# Mutating a minibinder against an ester cyclase

The target is an ester cyclase from Actinomycetes, possibly a single domain of it. The binding site combines its largely nonpolar N-terminal helix with a neighbouring stretch of strand.

Target sequence: MNANVTTIATAVGMLNDGDVDGYVTTLYAPDAAVHGFPPDFPPTRDGIGAFMRTLRAGVPDVRITAQDIVADGDRVAVRFTVTGTHTGEVFGNPGTGAAIDAEGITIVEFRDGQVVERWNRLDEVALHTQIGAIPAPA

The binder has 82 residues and meets this site mainly through its second and third helices.

Starting sequence: MSPEERAVFDRFVNLAVEGRIDLDSALYLVLDKFQDIWAREYPDKKERLKVVKREFKILEKEVNRAYRRRKRAYDGLPPPDD

The predicted pose of the binder on its target:
């Protein structure tokens, strides 16, 4: 039994309900260090918040779904998917109506029930191809 | 527990008992799917968050207890004393 898994479920539920501030403050320590997000966003919990708001502005039905979780003490690994419909502008790309379905893996380190460090790898090529920022393969 | 909730709970706990998913994944999936059910039952986000905060701690304990009891039965062991 790992209370950190319950915290992730609570925070992701807030995010999927559109409560980005609740997600950020529930899951992340104020001084959390974040890796693997685009460099235009600060490597902080505020940067994750800004990324999620940017994504939701163009993909209002975005949903983060954990597909697999392995927890060992204060470290949790999550394999997840990002799904939704690209209906508005995101990362400078006008809405295309295309489905978003991108996979990712993240590892987080907890301290006192909050994430203090996160290493994230989202399939950015898939995401940018789906939103029309990168040409689809022939 | 409603019939839909019980079906979700039993599905994921039993998958973990059978070694098909980790117990941590079973816990997360139960919590995630219960939120989906509650989104229909509690459309007000503030009320739903109160339900989540109250019920998730209970569900965490219930998943662990059910896993321990069912895992022992699955392995052919007697039920725990507690």
């Amino acid at each position: 039994m790992n209370a950190n898994v319950t915290t992730i479920a609570t925070a992701v539920g807030m995010l999927n309900d559109g409560d980005v501030d609740g997600y950020v403050t529930t899951l992340y320590a104020p001084d959390a260090a974040v890796h693997g997000f685009p460099p235009d966003f600060p490597p902080t919990r505020d940067g994750i918040g800004a990324f999620m708001r940017t994504l939701r502005a163009g993909v209002p039905d975005v949903r983060i779904t954990a597909q697999d979780i392995v927890a060992d003490g204060d470290r949790v690994a999550v394999r997840f998917t990002v799904t939704g419909t690209h209906t508005g502008e995101v990362f400078g790309n006008p809405g295309t109506g295309a489905a978003i379905d991108a996979e990712g893996i993240t590892i987080v380190e907890f301290r006192d029930g909050q994430v203090v460090e996160r290493w994230n790898r989202l399939d950015e090529v898939a995401l940018h191809t789906q939103i029309g920022a990168i040409p689809a393969p022939a | 527990m409603s019939p839909e909730e019980r079906a979700v709970f039993d599905r994921f706990v039993n998958l973990a008992v059978e070694g098909r998913i980790d117990l941590d994944s079973a816990l997360y999936l139960v919590l995630d799917k219960f939120q989906d059910i509650w989104a229909r039952e509690y459309p007000d986000k503030k009320e739903r968050l109160k339900v989540v905060k109250r019920e998730f701690k209970i569900l965490e304990k219930e998943v662990n207890r059910a896993y321990r009891r069912r895992k022992r039965a699955y392995d052919g062991l007697p039920p725990p004393d507690d």

All structures and binding changes described here are a computational model's predictions, not experimental observations. Each mutant is made from, and compared with, the current lead, initially the starting design. Mutations always refer to the binder.

## Y28L and E60L

This mutant scores far below the starting design. Originally, Y28 in helix 2 lies against target V5, I8, A9, A66 and I69, spanning helix and strand, while E60 in helix 3 touches target M1 and hydrogen-bonds to target T6. The model cannot place the mutant reliably, so neither leucine can be singled out.

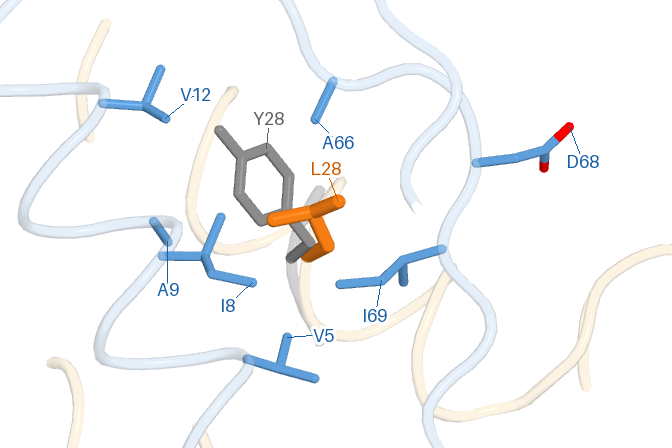
Y28L among target V5, I8, A9, A66 and I69, with the old side chain gray, the new one orange and target residues blue. These views use one predicted model apiece and draw its polar contacts as dashes; the text counts only contacts that most of the models share.

## D22T and L31Q

Together, these mutations are predicted to be helpful. The loop residue D22 puts a negative charge near target D68; threonine removes it and hydrogen-bonds to the backbone of target I69. In helix 2, Q31 keeps leucine's packing against target T6 and A9 and adds a hydrogen bond to that threonine. Either change could account for the gain, and both are carried forward.

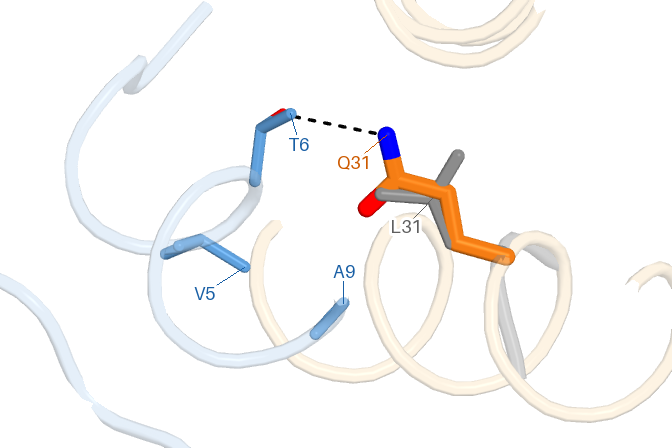
L31Q beside target V5, T6 and A9.

## D36Y

Predicted affinity is lower with D36Y. The helix 2 aspartate forms a salt bridge with target R63, which tyrosine only grazes, so the lost charge pairing is the likely cost. Binder E60 also shifts its hydrogen bond from target T6 to the backbone of target A3.

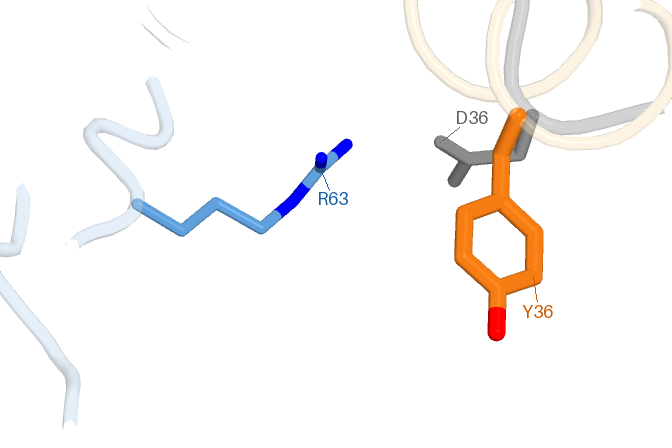
D36Y near target R63.

## D24N and Q35V

By the model, this helix 2 pair makes binding less likely. D24 rests on target V5, I69 and A71 and hydrogen-bonds to the last one's backbone. Asparagine lets go of target A71 and bonds to the backbone of target N2 instead. Valine cannot supply Q35's hydrogen bond to the backbone of target A9. Either loss may matter.

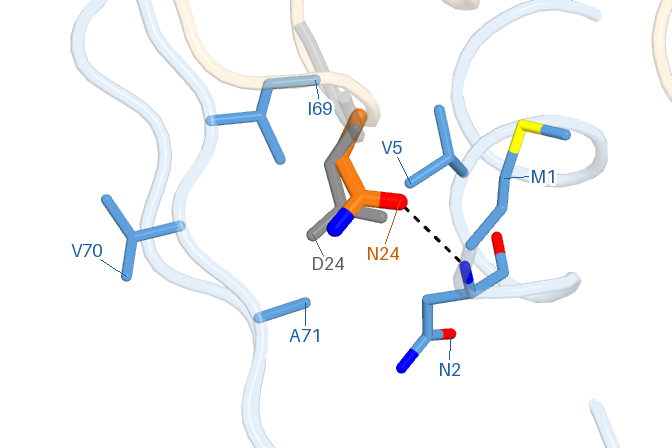
D24N with target N2, V5, I69 and A71.

## Y28L

Alone, Y28L scores below the current lead. Leucine retains target V5, A9, A66 and I69 but no longer reaches target I8, suggesting that it fills the space less well. Binder D24 also leaves target I69 and A71 for the backbone of target N2.

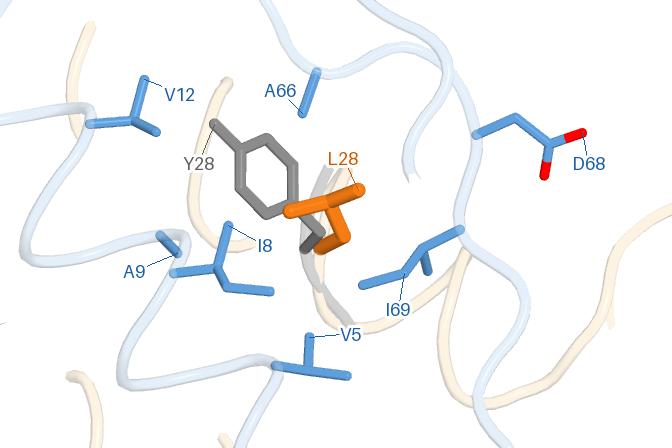
Y28L against target V5, I8, A9, A66 and I69.

## Y28F and D32E

The model predicts this combination to be very harmful. Phenylalanine touches the same target residues as tyrosine but lacks its hydroxyl. A turn along helix 2, the longer E32 keeps D32's charge yet loses its salt bridge to target R63, merely skimming the strand. The cost could come from the hydroxyl, the bridge or both.

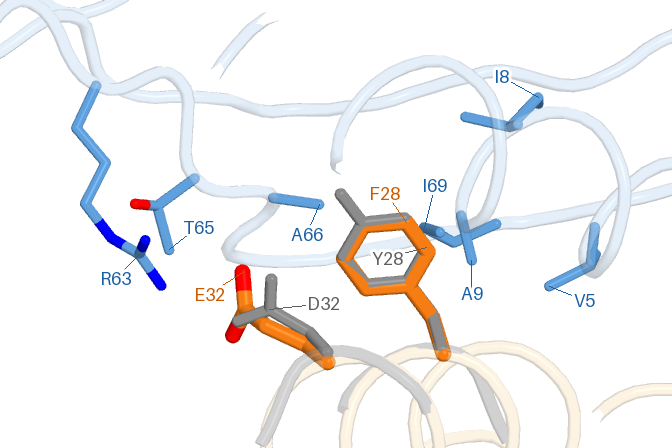
Y28F and D32E with target V5, I8, A9, R63, A66 and I69.

## L23V and F56Y

These mutations lower predicted affinity. In helix 2, the shorter V23 loses leucine's contact with target M1. In helix 3, Y56 covers target T6, A9 and T10 as phenylalanine does, though its hydroxyl may be awkward to bury. Binder Q35 trades its hydrogen bond to the backbone of target A9 for one to target D17. The effects cannot be separated.

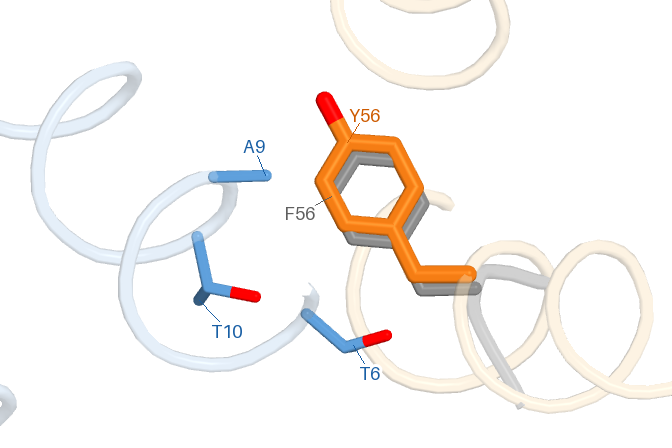
F56Y over target T6, A9 and T10.

## S25V and Y28I

This mutant is far less likely to bind, by the model. Valine lacks the hydroxyl that suits S25, in helix 2, to hydrogen bonding with target D68 and the backbone of target I69, and isoleucine replaces Y28's broad ring. Both are also beta-branched, which helices tend to disfavor. No dependable bound structure emerges, so the cause is uncertain.

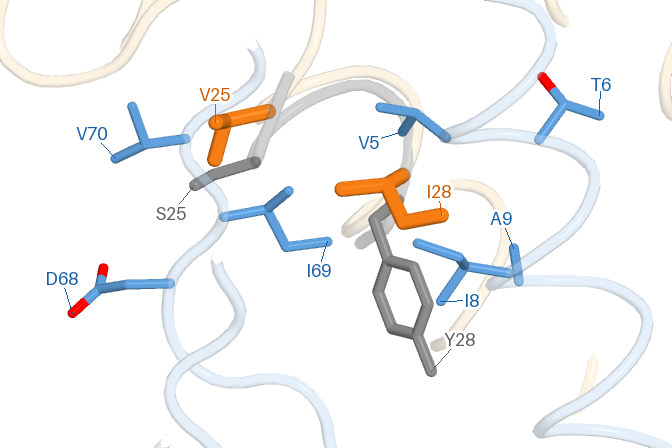
S25V and Y28I near target V5, I8, A9, D68 and I69.

## Y28M

Y28M scores far below the current lead. Methionine reaches the same target residues as tyrosine, although binder D24 loses its packing with target I69 and its hydrogen bond to target A71. The contacts hardly explain so large a drop; perhaps a flexible chain cannot stand in for a rigid ring.

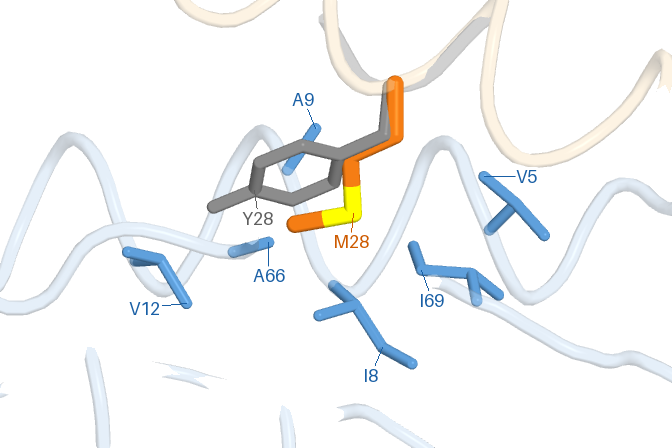
Y28M among target V5, I8, A9, A66 and I69.

## F56L and K57P

Predicted affinity is higher with this helix 3 pair, and both join the current lead. L56 stays against target A9 and T10 but gives up target T6. K57 has no lasting target contact, and proline only brushes target T6. Binder K45 also loses its packing with target D17. These contacts do not explain the gain, especially as proline usually strains a helix.

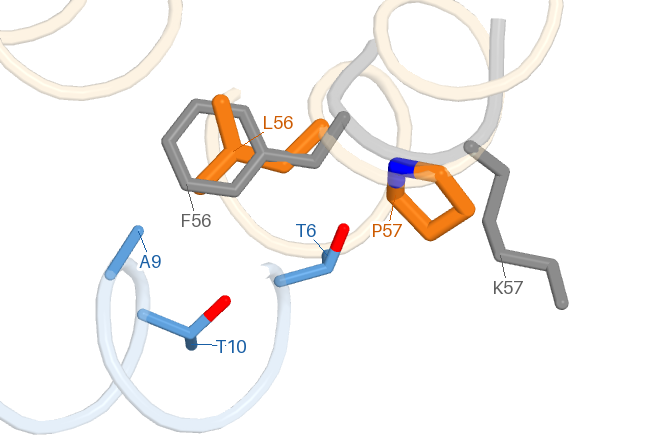
F56L and K57P beside target T6, A9 and T10.

## L29K

L29K scores above the current lead and is kept. Leucine in this helix 2 position scarcely reaches target A66, whereas lysine hydrogen-bonds to the backbone of target Q67. A long side chain ending in a donor plausibly suits the strand's available backbone oxygen.

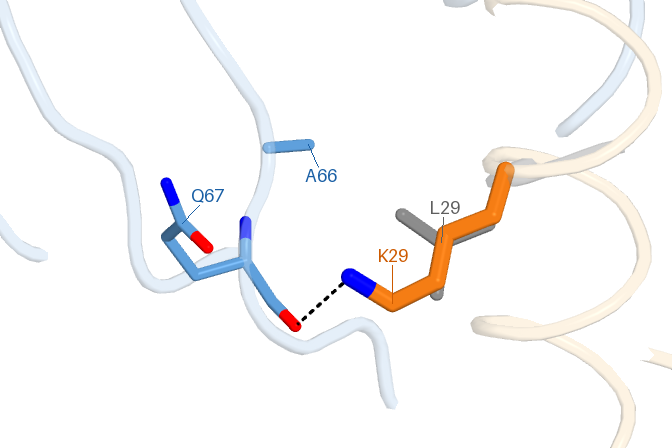
L29K next to target A66 and Q67.

## D10E and D24A

This pair is predicted to be harmless but no help, so it is not kept. Position 10, in helix 1, has no persistent target contact either way. A24 still touches target I69 but loses target V5 and A71, including the hydrogen bond. That bond therefore seems dispensable, and its loss alone is unlikely to explain the earlier drops.

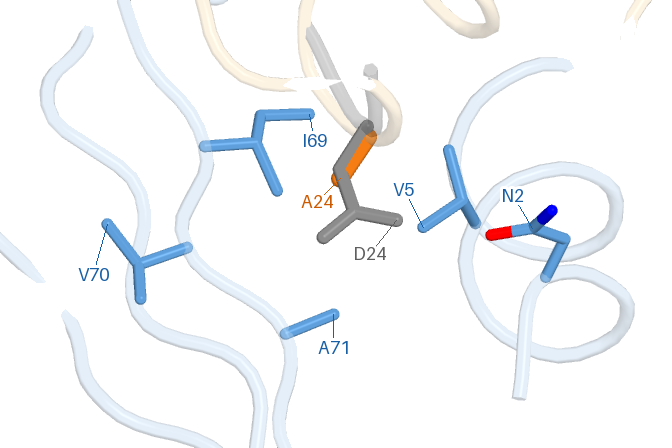
D24A with target V5, I69 and A71.

## D36V and L56Q

Binding is less likely with these mutations, according to the model. V36 forfeits the salt bridge to target R63, as tyrosine does. Polar Q56 makes only glancing contact with target T6 and T10, where leucine sits against target A9 and T10. Both losses are plausible contributors.

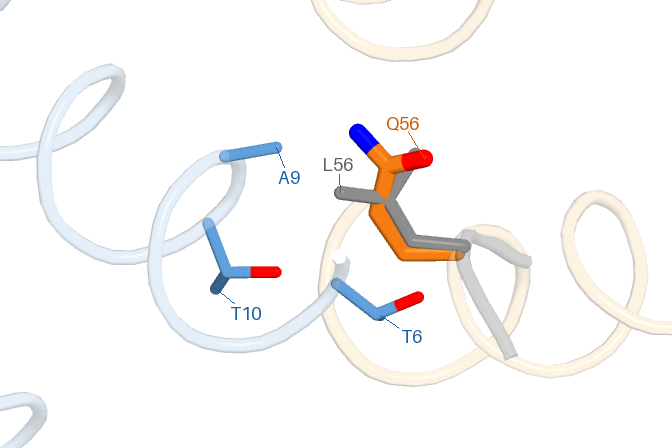
L56Q near target T6, A9 and T10.

## L49M

L49M leaves predicted affinity about the same, and the current lead stands. Both side chains reach from helix 3 to target M14, suggesting that this nonpolar contact tolerates some change in shape.

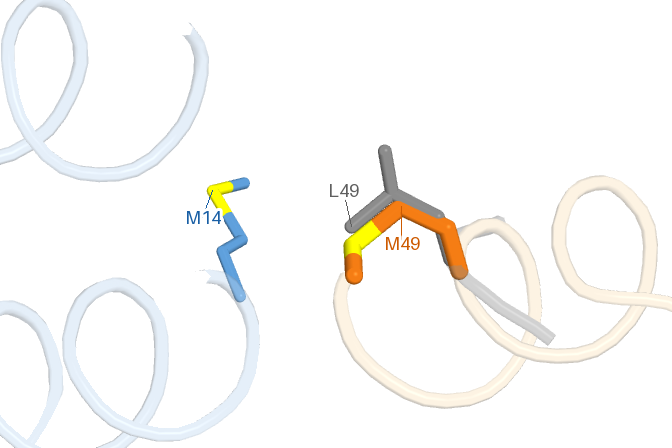
L49M against target M14.

## D32L

D32L is predicted to be harmful. It exchanges the salt bridge to target R63 for packing against target A9, while binder K29 gains a hydrogen bond to the backbone of target A66. These additions apparently fail to repay the lost charge pairing.

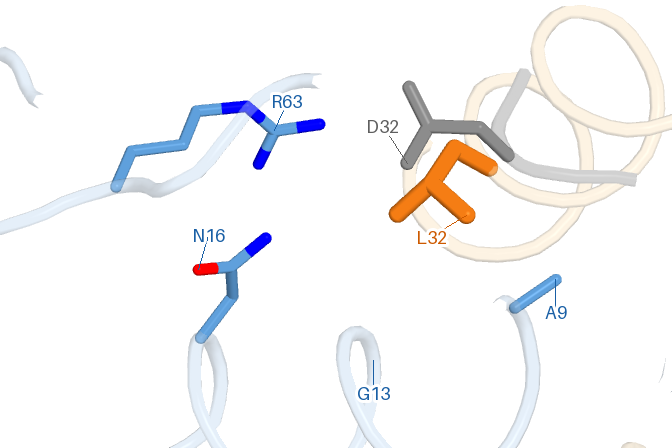
D32L with target A9, G13, N16 and R63.

## K45R and K61I

This helix 3 mutant scores about level with the current lead and is set aside. Arginine still touches target D17 but lacks lysine's hydrogen bond to its backbone, so that bond may contribute little. Neither residue at position 61 engages the target consistently.

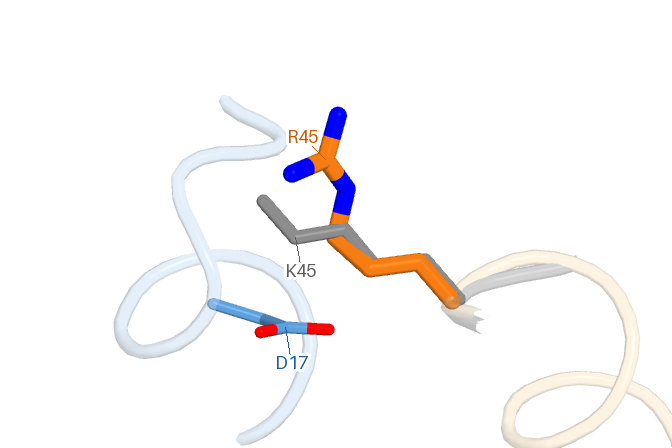
K45R beside target D17.

## Y28L in the K29, L56 and P57 background

Here too, Y28L lowers predicted affinity. Contact with target I8 disappears, and binder D24 again moves from target I69 and A71 to target N2. Binder K29 gains contact with target Q67, apparently too little to compensate.

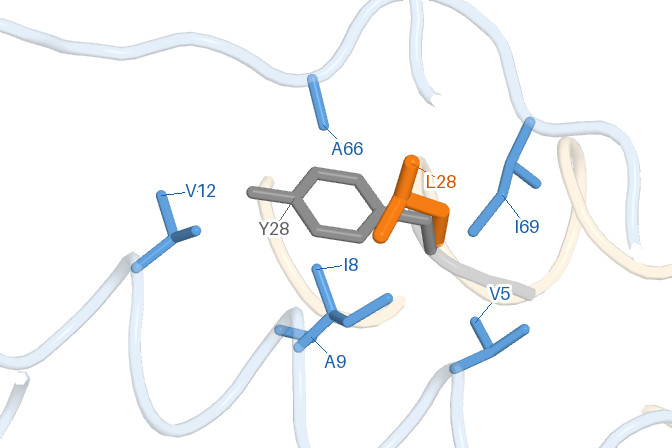
Y28L surrounded by target V5, I8, A9, V12, A66 and I69.

## The final design

The best design carries D22T, L29K, L31Q, F56L and K57P. It scores far above the start, and its interface is predicted with confidence.

Final sequence: MSPEERAVFDRFVNLAVEGRITLDSALYKVQDKFQDIWAREYPDKKERLKVVKRELPILEKEVNRAYRRRKRAYDGLPPPDD

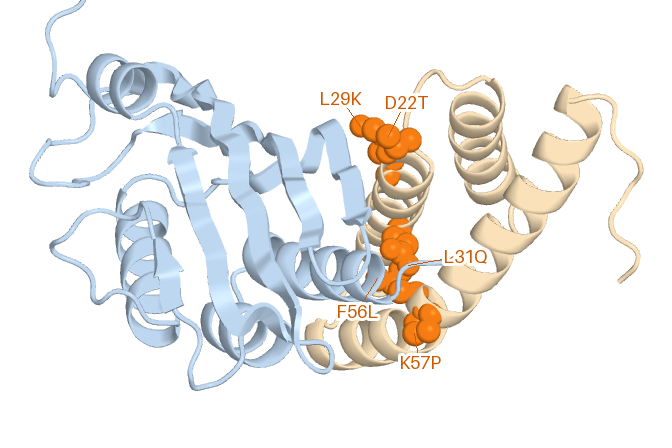
The final complex, with the target pale blue, the binder pale orange and side chains that differ from the start as orange spheres.

## What this target wants from a binder

The predictions favor tyrosine at binder position 28, spanning the target's helix and strand, and aspartates at 32 and 36 to pair with target R63. They also favor hydrogen-bonding side chains alongside: T22, S25 and K29 toward the strand backbone, and Q31 and Q35 toward the helix. Of these five, only K29 is tested alone.

On helix 3, the preferred design has leucine at 56, accompanied by P57, against target A9 and T10, while leucine or methionine at 49 serves for target M14. Binder positions 24 and 45 appear to allow some variation.

The predictions argue against replacing the ring at 28 with an aliphatic chain, or losing either salt bridge to target R63. More tentatively, since the evidence comes from paired mutations, they disfavor glutamine at 56 and a negative charge near target D68.